# A nanobody against the toxin HicA

The binder covers a patch of HicA, a toxin from Campylobacterales, where β-strands run alongside a helix. Hydrophobic side chains fill the middle of this surface, with polar and charged ones around it. All structures and binding effects here are computed, and none is measured.

Target sequence: MASKDKLLKRIQNNPKAVSFADLQKLLEYNGFVLDRVKGSHHTFYKGDITFTIPYRKPVKEIYVKIALKFIQGDNQ

Starting nanobody: QVQLVESGGGLVQPGRSLRLSCAASGYTYSIVYMAWYRQAPGKQRELVASILIRVGPDYADSVKGRFTISRDNGKNTVYLQMNSLKPEDTAVYYCNVNGEDYWGQGTQVTVSS

Structure prediction before any mutation:
């Protein structure tokens, strides 16, 4: 199983305990690029999508769920 | 600075319809995710419906087939069409943008015989 598949499964299994670093890796594996950081707010883009995530330990669950929806097209 | 203004609630009989609106202003980042939450007395605020750009809408099981979320392109406005209303839909409805912790006053929906 590829490391990005292991990361995805780990995040899906526990979306409330996701580090910002792991969420960033998941987004980058799926074509998002970190564009800019303003304070805690990290803005990623993919095509014409711009998605901003506030840094937090752990990342607020809603942002994990939004990221998963972009990647899979499924609701958590 | 950020303002969310919900409207369209009311008192209706079971089986009737309502259409909620929410206008967002003062938010400086691109809005990719808009959602409706509701909170009944004595309960926690719960997600009802959401819409994500490029992916589309998603619904709580309790409202699937009855509620439709939509968004006005180019405007920061989200709508909730609520059909076949039931007493258990009684709540204050709140909108949300991008999962942020900004909330308006909400709009009351009361479904009663």
């Amino acid at each position: 199983m590829a490391s990005k598949d292991k990361l995805l499964k780990r995040i899906q299994n526990n979306p409330k305990a996701v580090s910002f670093a792991d969420l960033q890796k998941l987004l980058e594996y799926n074509g998002f690029v970190l564009d800019r950081v303003k304070g805690s707010h990290h803005t990623f883009y993919k095509g014409d999508i711009t998605f901003t995530i506030p840094y937090r330990k752990p990342v607020k669950e809603i942002y994990v769920k939004i990221a998963l929806k972009f990647i899979q097209g499924d609701n958590q | 600075q950020v303002q969310l203004v919900e409207s369209g609630g009311g008192l209706v009989q079971p089986g009737r319809s309502l259409r909620l609106s929410c206008a967002a202003s003062g938010y400086t980042y691109s809005i990719v995710y808009m959602a409706w939450y509701r909170q009944a007395p004595g309960k926690q605020r719960e997600l009802v419906a959401s819409i994500l750009i490029r992916v589309g809408p998603d619904y709580a099981d309790s409202v699937k087939g009855r509620f439709t979320i939509s968004r006005d392109n180019g405007k920061n406005t989200v709508y909730l069409q609520m059909n076949s209303l039931k007493p258990e839909d009684t709540a204050v409805y709140y909108c949300n943008v991008n999962g942020e912790d900004y909330w308006g006053q909400g709009t009351q929906v009361t479904v009663s015989s």

Residues are numbered sequentially along each chain, without an antibody numbering scheme. Each mutant is built on and compared with the reference, the best design so far.

## CDR3, CDR1 and the target helix

D101Y on the binder: predicted binding far down against the reference. This CDR3 aspartate has no steady contact with the target, yet with tyrosine in its place the model finds no reliable complex. The contacts do not explain the loss, so the aspartate may serve the loop's own shape.

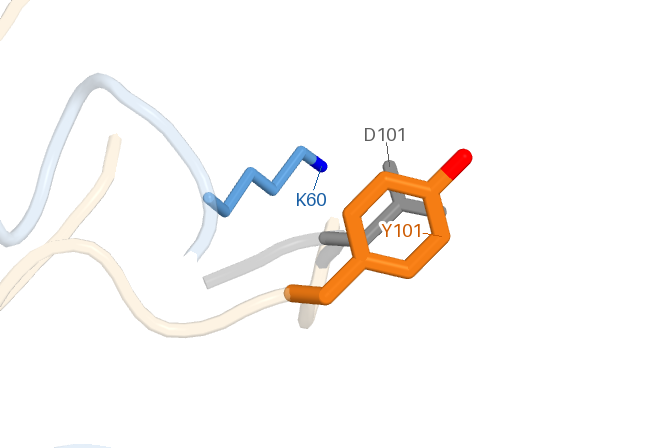
D101Y near target K60, with the old side chain gray, the new one orange and target residues blue. Each close-up shows one of several predicted models, with close polar atoms joined by dashes; the discussion ignores those that don't recur across predictions.

The G99A mutant is predicted to bind much less tightly than the reference. In CDR3, the glycine backbone hydrogen-bonds to target K60, whereas alanine bonds to target Y63 instead and rests against I62 and Y63. Binder S30 gains a hydrogen bond to target T50, but binder Y33 leaves target I62 and binder E100 loses its bond to target H41. The added methyl group probably shifts how the loops sit.

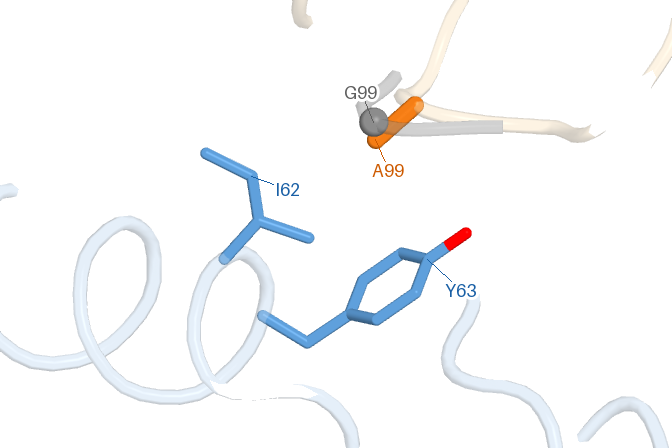
G99A with target I62 and Y63.

With Y33W applied, predicted binding goes up. Both the old and new CDR1 rings lie against I62 and I66 of the target helix. The partners are unchanged, so the larger indole plausibly covers these hydrophobic side chains more fully. This mutant becomes the reference.

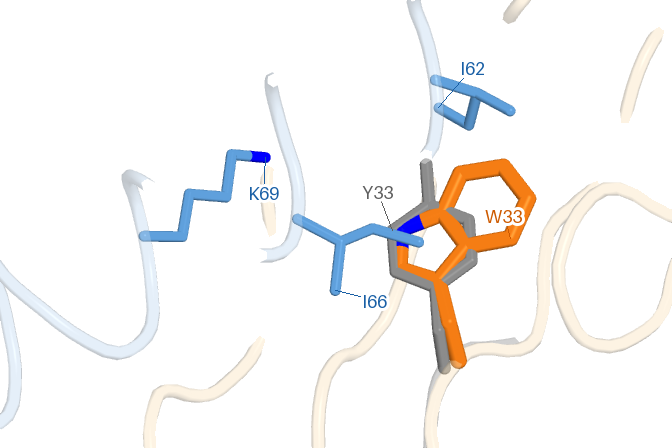
Y33W with target I62, I66 and K69.

## CDR1 at the target strand

For S30H, the computed verdict is an improved binder. Serine and histidine both touch T50 on a target strand. The imidazole may offer the threonine more surface while remaining polar, though the contacts show no new partner. H30 joins W33 in the reference.

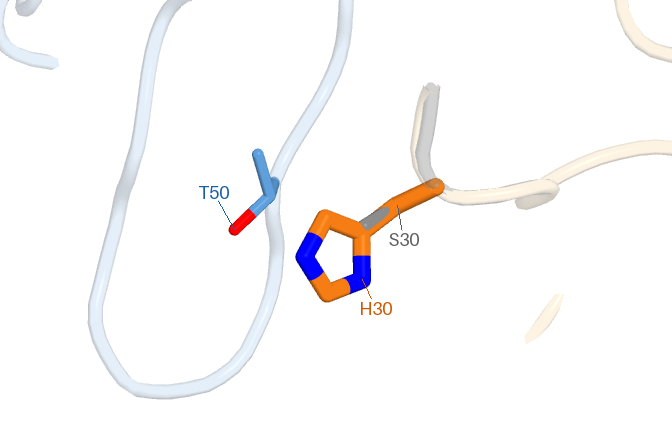
S30H with target T50.

Once H30P is introduced, the modelled interaction weakens. Proline still meets target T50, so lost contact is not the explanation. It lacks a backbone NH and restricts the backbone, which may suit CDR1 less well. Histidine stays.

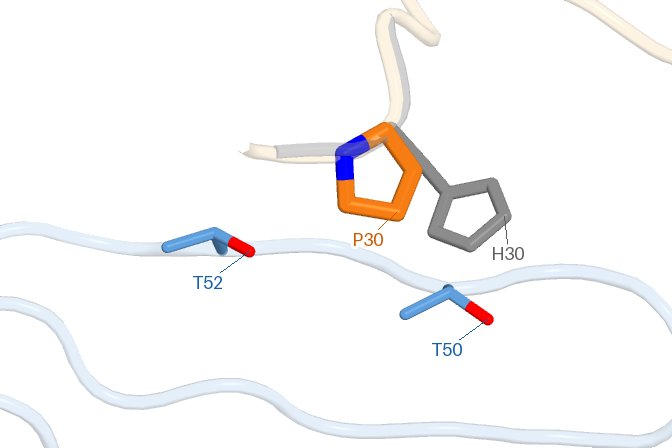
H30P with target T50 and T52.

## The edges of the interface

Predicted engagement falls sharply with Y29S and R54K together. Binder Y29 in CDR1 lies against target H41 and T52, while serine holds no steady contact. In CDR2, lysine keeps the arginine's salt bridge to target D48 and its packing against I49, but drops Q76. Elsewhere, binder V32 loses target F51, I53 loses target I49, and E100 loses its hydrogen bond to target H41. Removing the ring may loosen the whole fit, but the mutations cannot be judged separately.

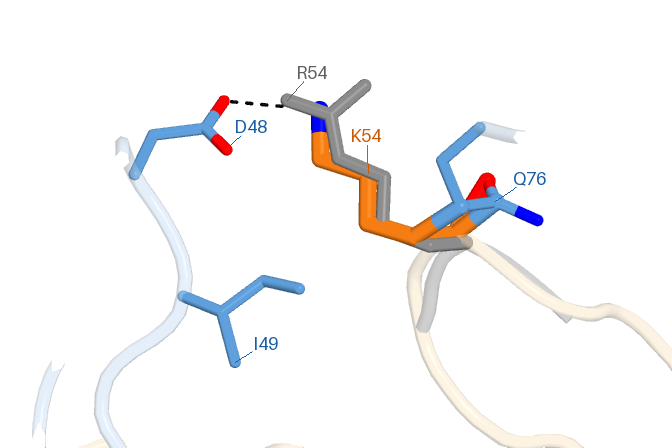
R54K with target D48, I49 and Q76.

Y29F with R54Y: predicted binding far down. The mutant cannot be placed on the target with confidence. Phenylalanine retains the ring that meets target H41 and T52, whereas tyrosine at binder position 54 removes the charge that pairs with target D48. The latter is the more drastic chemical change, though this pair does not isolate it.

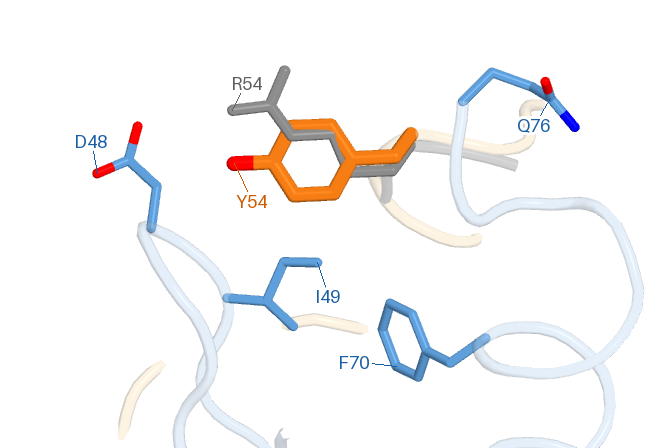
R54Y with target D48, I49, F70 and Q76.

The D101A mutant is expected to bind far more weakly than the reference. The binder's aspartate only grazes target K60, yet alanine leaves the binding geometry uncertain. A small replacement fares as poorly as the bulky tyrosine, suggesting that crowding alone is not the cause.

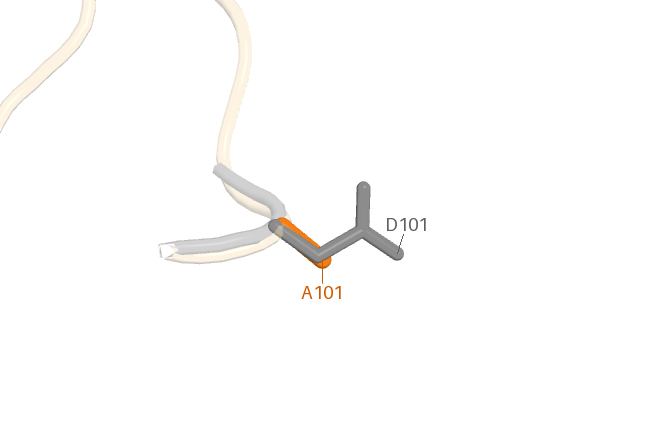
D101A, with the mutant laid onto the earlier design's pose and no target residue close enough to draw.

When Y29F and D101E are applied together, predicted binding drops steeply. Binder F29 keeps the tyrosine's contacts with target H41 and T52, and E101 reaches target K60 to form a salt bridge. These apparently favorable contacts do not account for the result. If the glutamate is responsible, position 101 may need aspartate's short length as well as its charge.

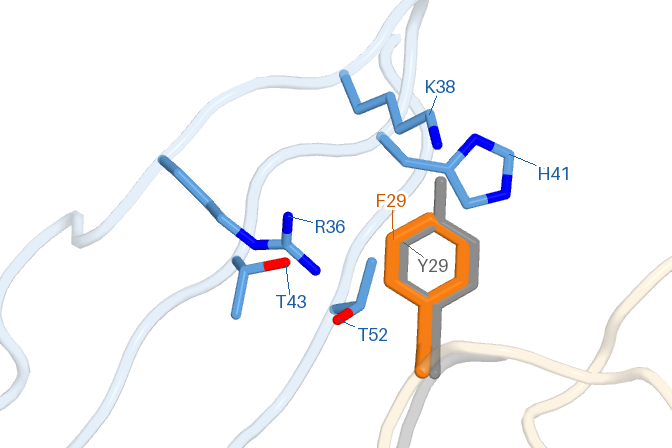
Y29F with target R36, K38, H41, T43 and T52.

## CDR2 and the helix face

For L52P, the computed verdict is a severely impaired binder. Binder L52 nestles against I66, K69 and F70 on the target helix, and the proline mutant has no dependable docked position. Proline likely gives up the leucine's hydrophobic reach and may also distort CDR2.

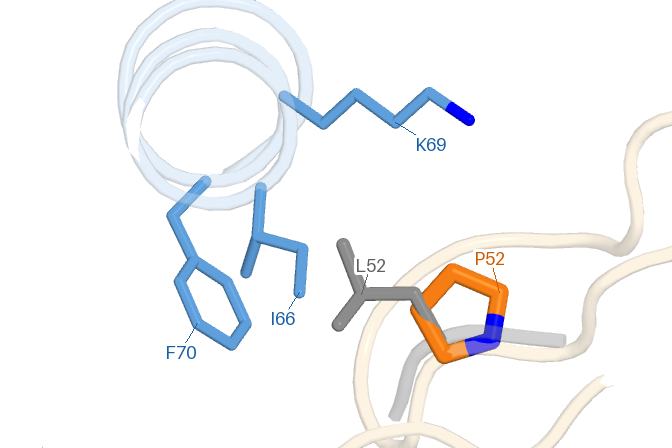
L52P, laid onto the earlier design's pose, with target I66, K69 and F70.

Once L52W is introduced, the predicted interaction weakens greatly. No trustworthy complex emerges to replace the leucine's fit against target I66, K69 and F70. Tryptophan is hydrophobic too, so the likely problem is its size and flat shape.

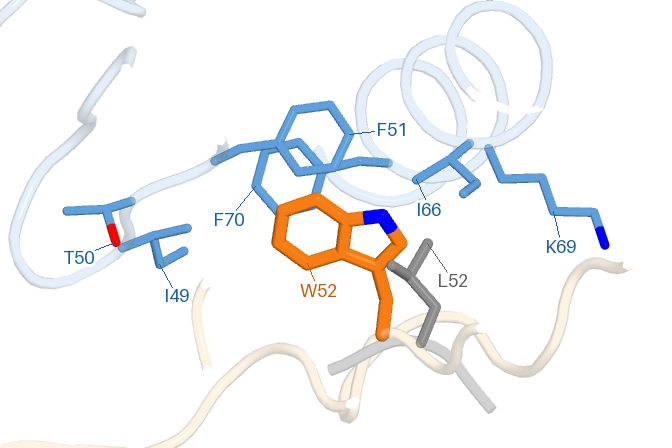
L52W with target I49, T50, F51, I66, K69 and F70.

Modelled engagement wanes markedly with L52Q, and the binder's placement is again unresolved. Glutamine is close to leucine in size but would bring a polar amide to target I66 and F70. Taken together, the replacements suggest that this site needs both leucine's shape and its nonpolar character.

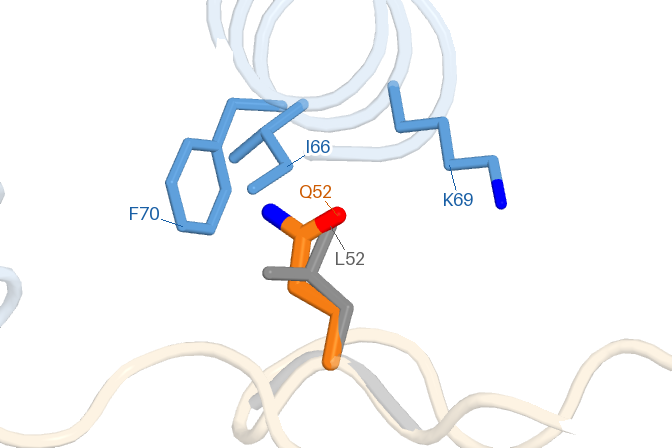
L52Q, laid onto the earlier design's pose, with target I66, K69 and F70.

R54L on the binder: predicted binding far below the reference. Arginine pairs with target D48 and lies along I49 and Q76, while the leucine mutant yields no convincing arrangement. Leucine could in principle pack against the isoleucine but cannot form the salt bridge. With no accompanying mutation, this result points to the arginine itself as important.

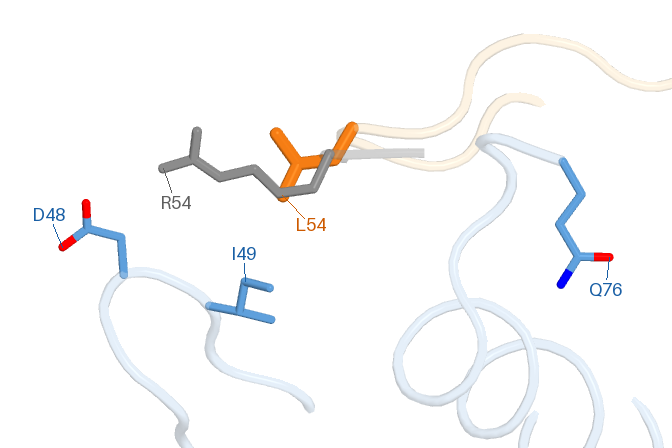
R54L with target D48, I49 and Q76.

The mutant carrying W33M and V55Y is predicted to bind much less tightly. Methionine replaces the binder's broad ring over target I62 and I66, and tyrosine adds bulk where valine only brushes target K69 and F70. The model cannot settle on a complex. Lost packing, crowding or both could be responsible.

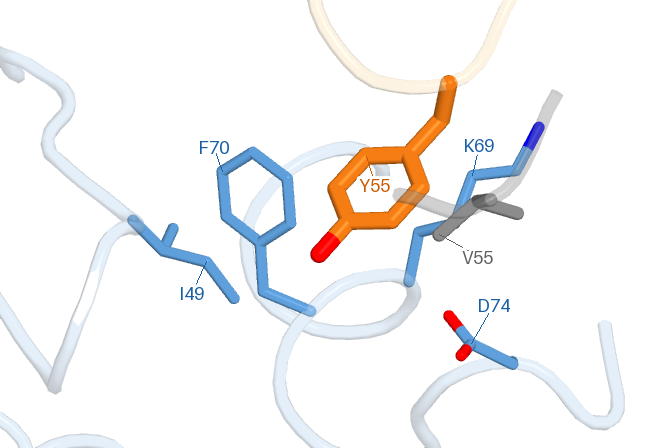
V55Y with target I49, K69, F70 and D74.

## CDR1 between strand and helix

With Y29Q and V32D applied, expected binding goes far down. Binder Y29 loses the ring that meets target H41 and T52, and a carboxylate replaces V32 against target F51 and F70. No reliable binding mode results. Burying a charge beside phenylalanines is probably costly, although the lost ring may also contribute.

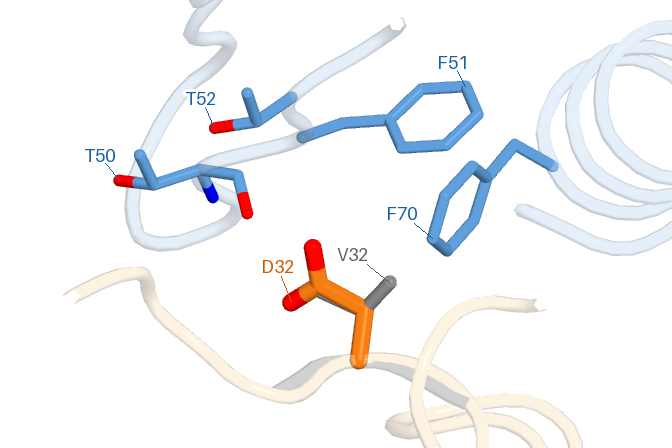
V32D, laid onto the earlier design's pose, with target T50, F51, T52 and F70.

For Y29F with V32Y, the computed verdict is an improved binder. Binder F29 keeps target H41 and T52 and adds K38. Binder Y32 retains the valine's contact with target F51, trades F70 for T52 and I66, and hydrogen-bonds to the T52 backbone. Tyrosine seems suited to spanning strand and helix, with a ring for packing and a hydroxyl for polar contact, but neither mutation is tested alone. Both enter the reference. Since F29 is tolerated here, its earlier partners R54Y and D101E are the likelier causes of those losses.

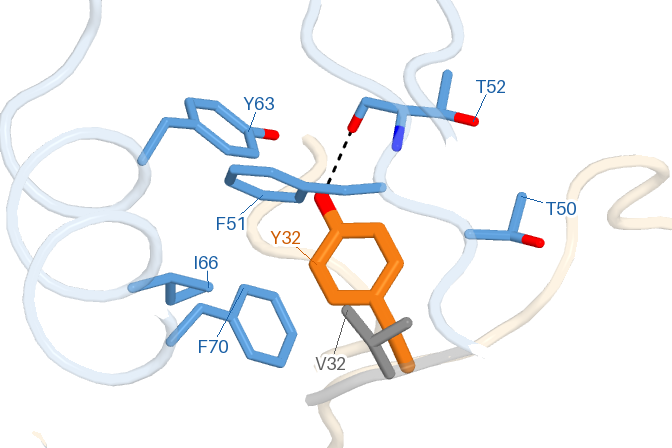
V32Y with target T50, F51, T52, Y63, I66 and F70.

Once Y32D and R54Q are introduced, the modelled interaction weakens drastically and the complex is no longer well defined. Aspartate removes the binder ring that touches target F51, T52 and I66, and neutral glutamine cannot keep the salt bridge to target D48. Either change could be enough. The reference stands.

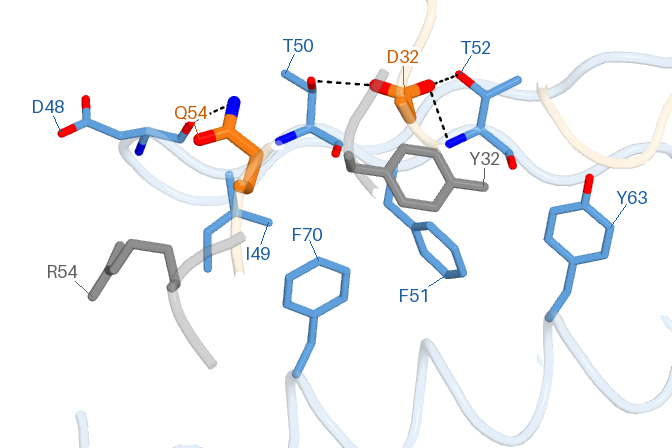
Y32D and R54Q with target D48, I49, T50, F51, T52, Y63 and F70.

## What HicA wants from a binder

The best design carries Y29F, S30H, V32Y and Y33W. It has a confidently modelled interface and is predicted to bind far better than the starting nanobody.

Final sequence: QVQLVESGGGLVQPGRSLRLSCAASGYTFHIYWMAWYRQAPGKQRELVASILIRVGPDYADSVKGRFTISRDNGKNTVYLQMNSLKPEDTAVYYCNVNGEDYWGQGTQVTVSS

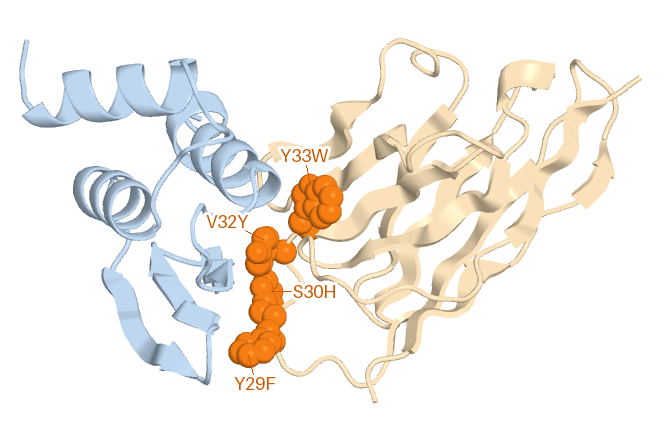
The final complex, with the target pale blue, the binder pale orange and side chains that differ from the start as orange spheres.

The predictions favor a CDR1 rich in rings. Binder F29 lies against target K38, H41 and T52, and H30 meets target T50. Binder Y32 spans strand and helix while bonding to the target backbone, and W33 covers target I62 and I66.

In CDR2, they favor leucine at 52 against target I66, K69 and F70, and arginine at 54 beside target D48. Binder I53 packs against target I49 and F70, and D58 pairs with target K69, though neither is varied.

In CDR3, they favor keeping G99, and D101 despite its minimal contact. The backbones of binder N98 and G99 bond to the target around K60 and Y63, and E100 bonds to target H41.

The predictions disfavor proline at binder positions 30 and 52, a bulky or polar residue at 52, and loss of the arginine at 54. On the weaker evidence of paired mutations, they also disfavor an acid at 32 and loss of the rings at 29 and 33. An added contact or salt bridge does not by itself mean better predicted binding.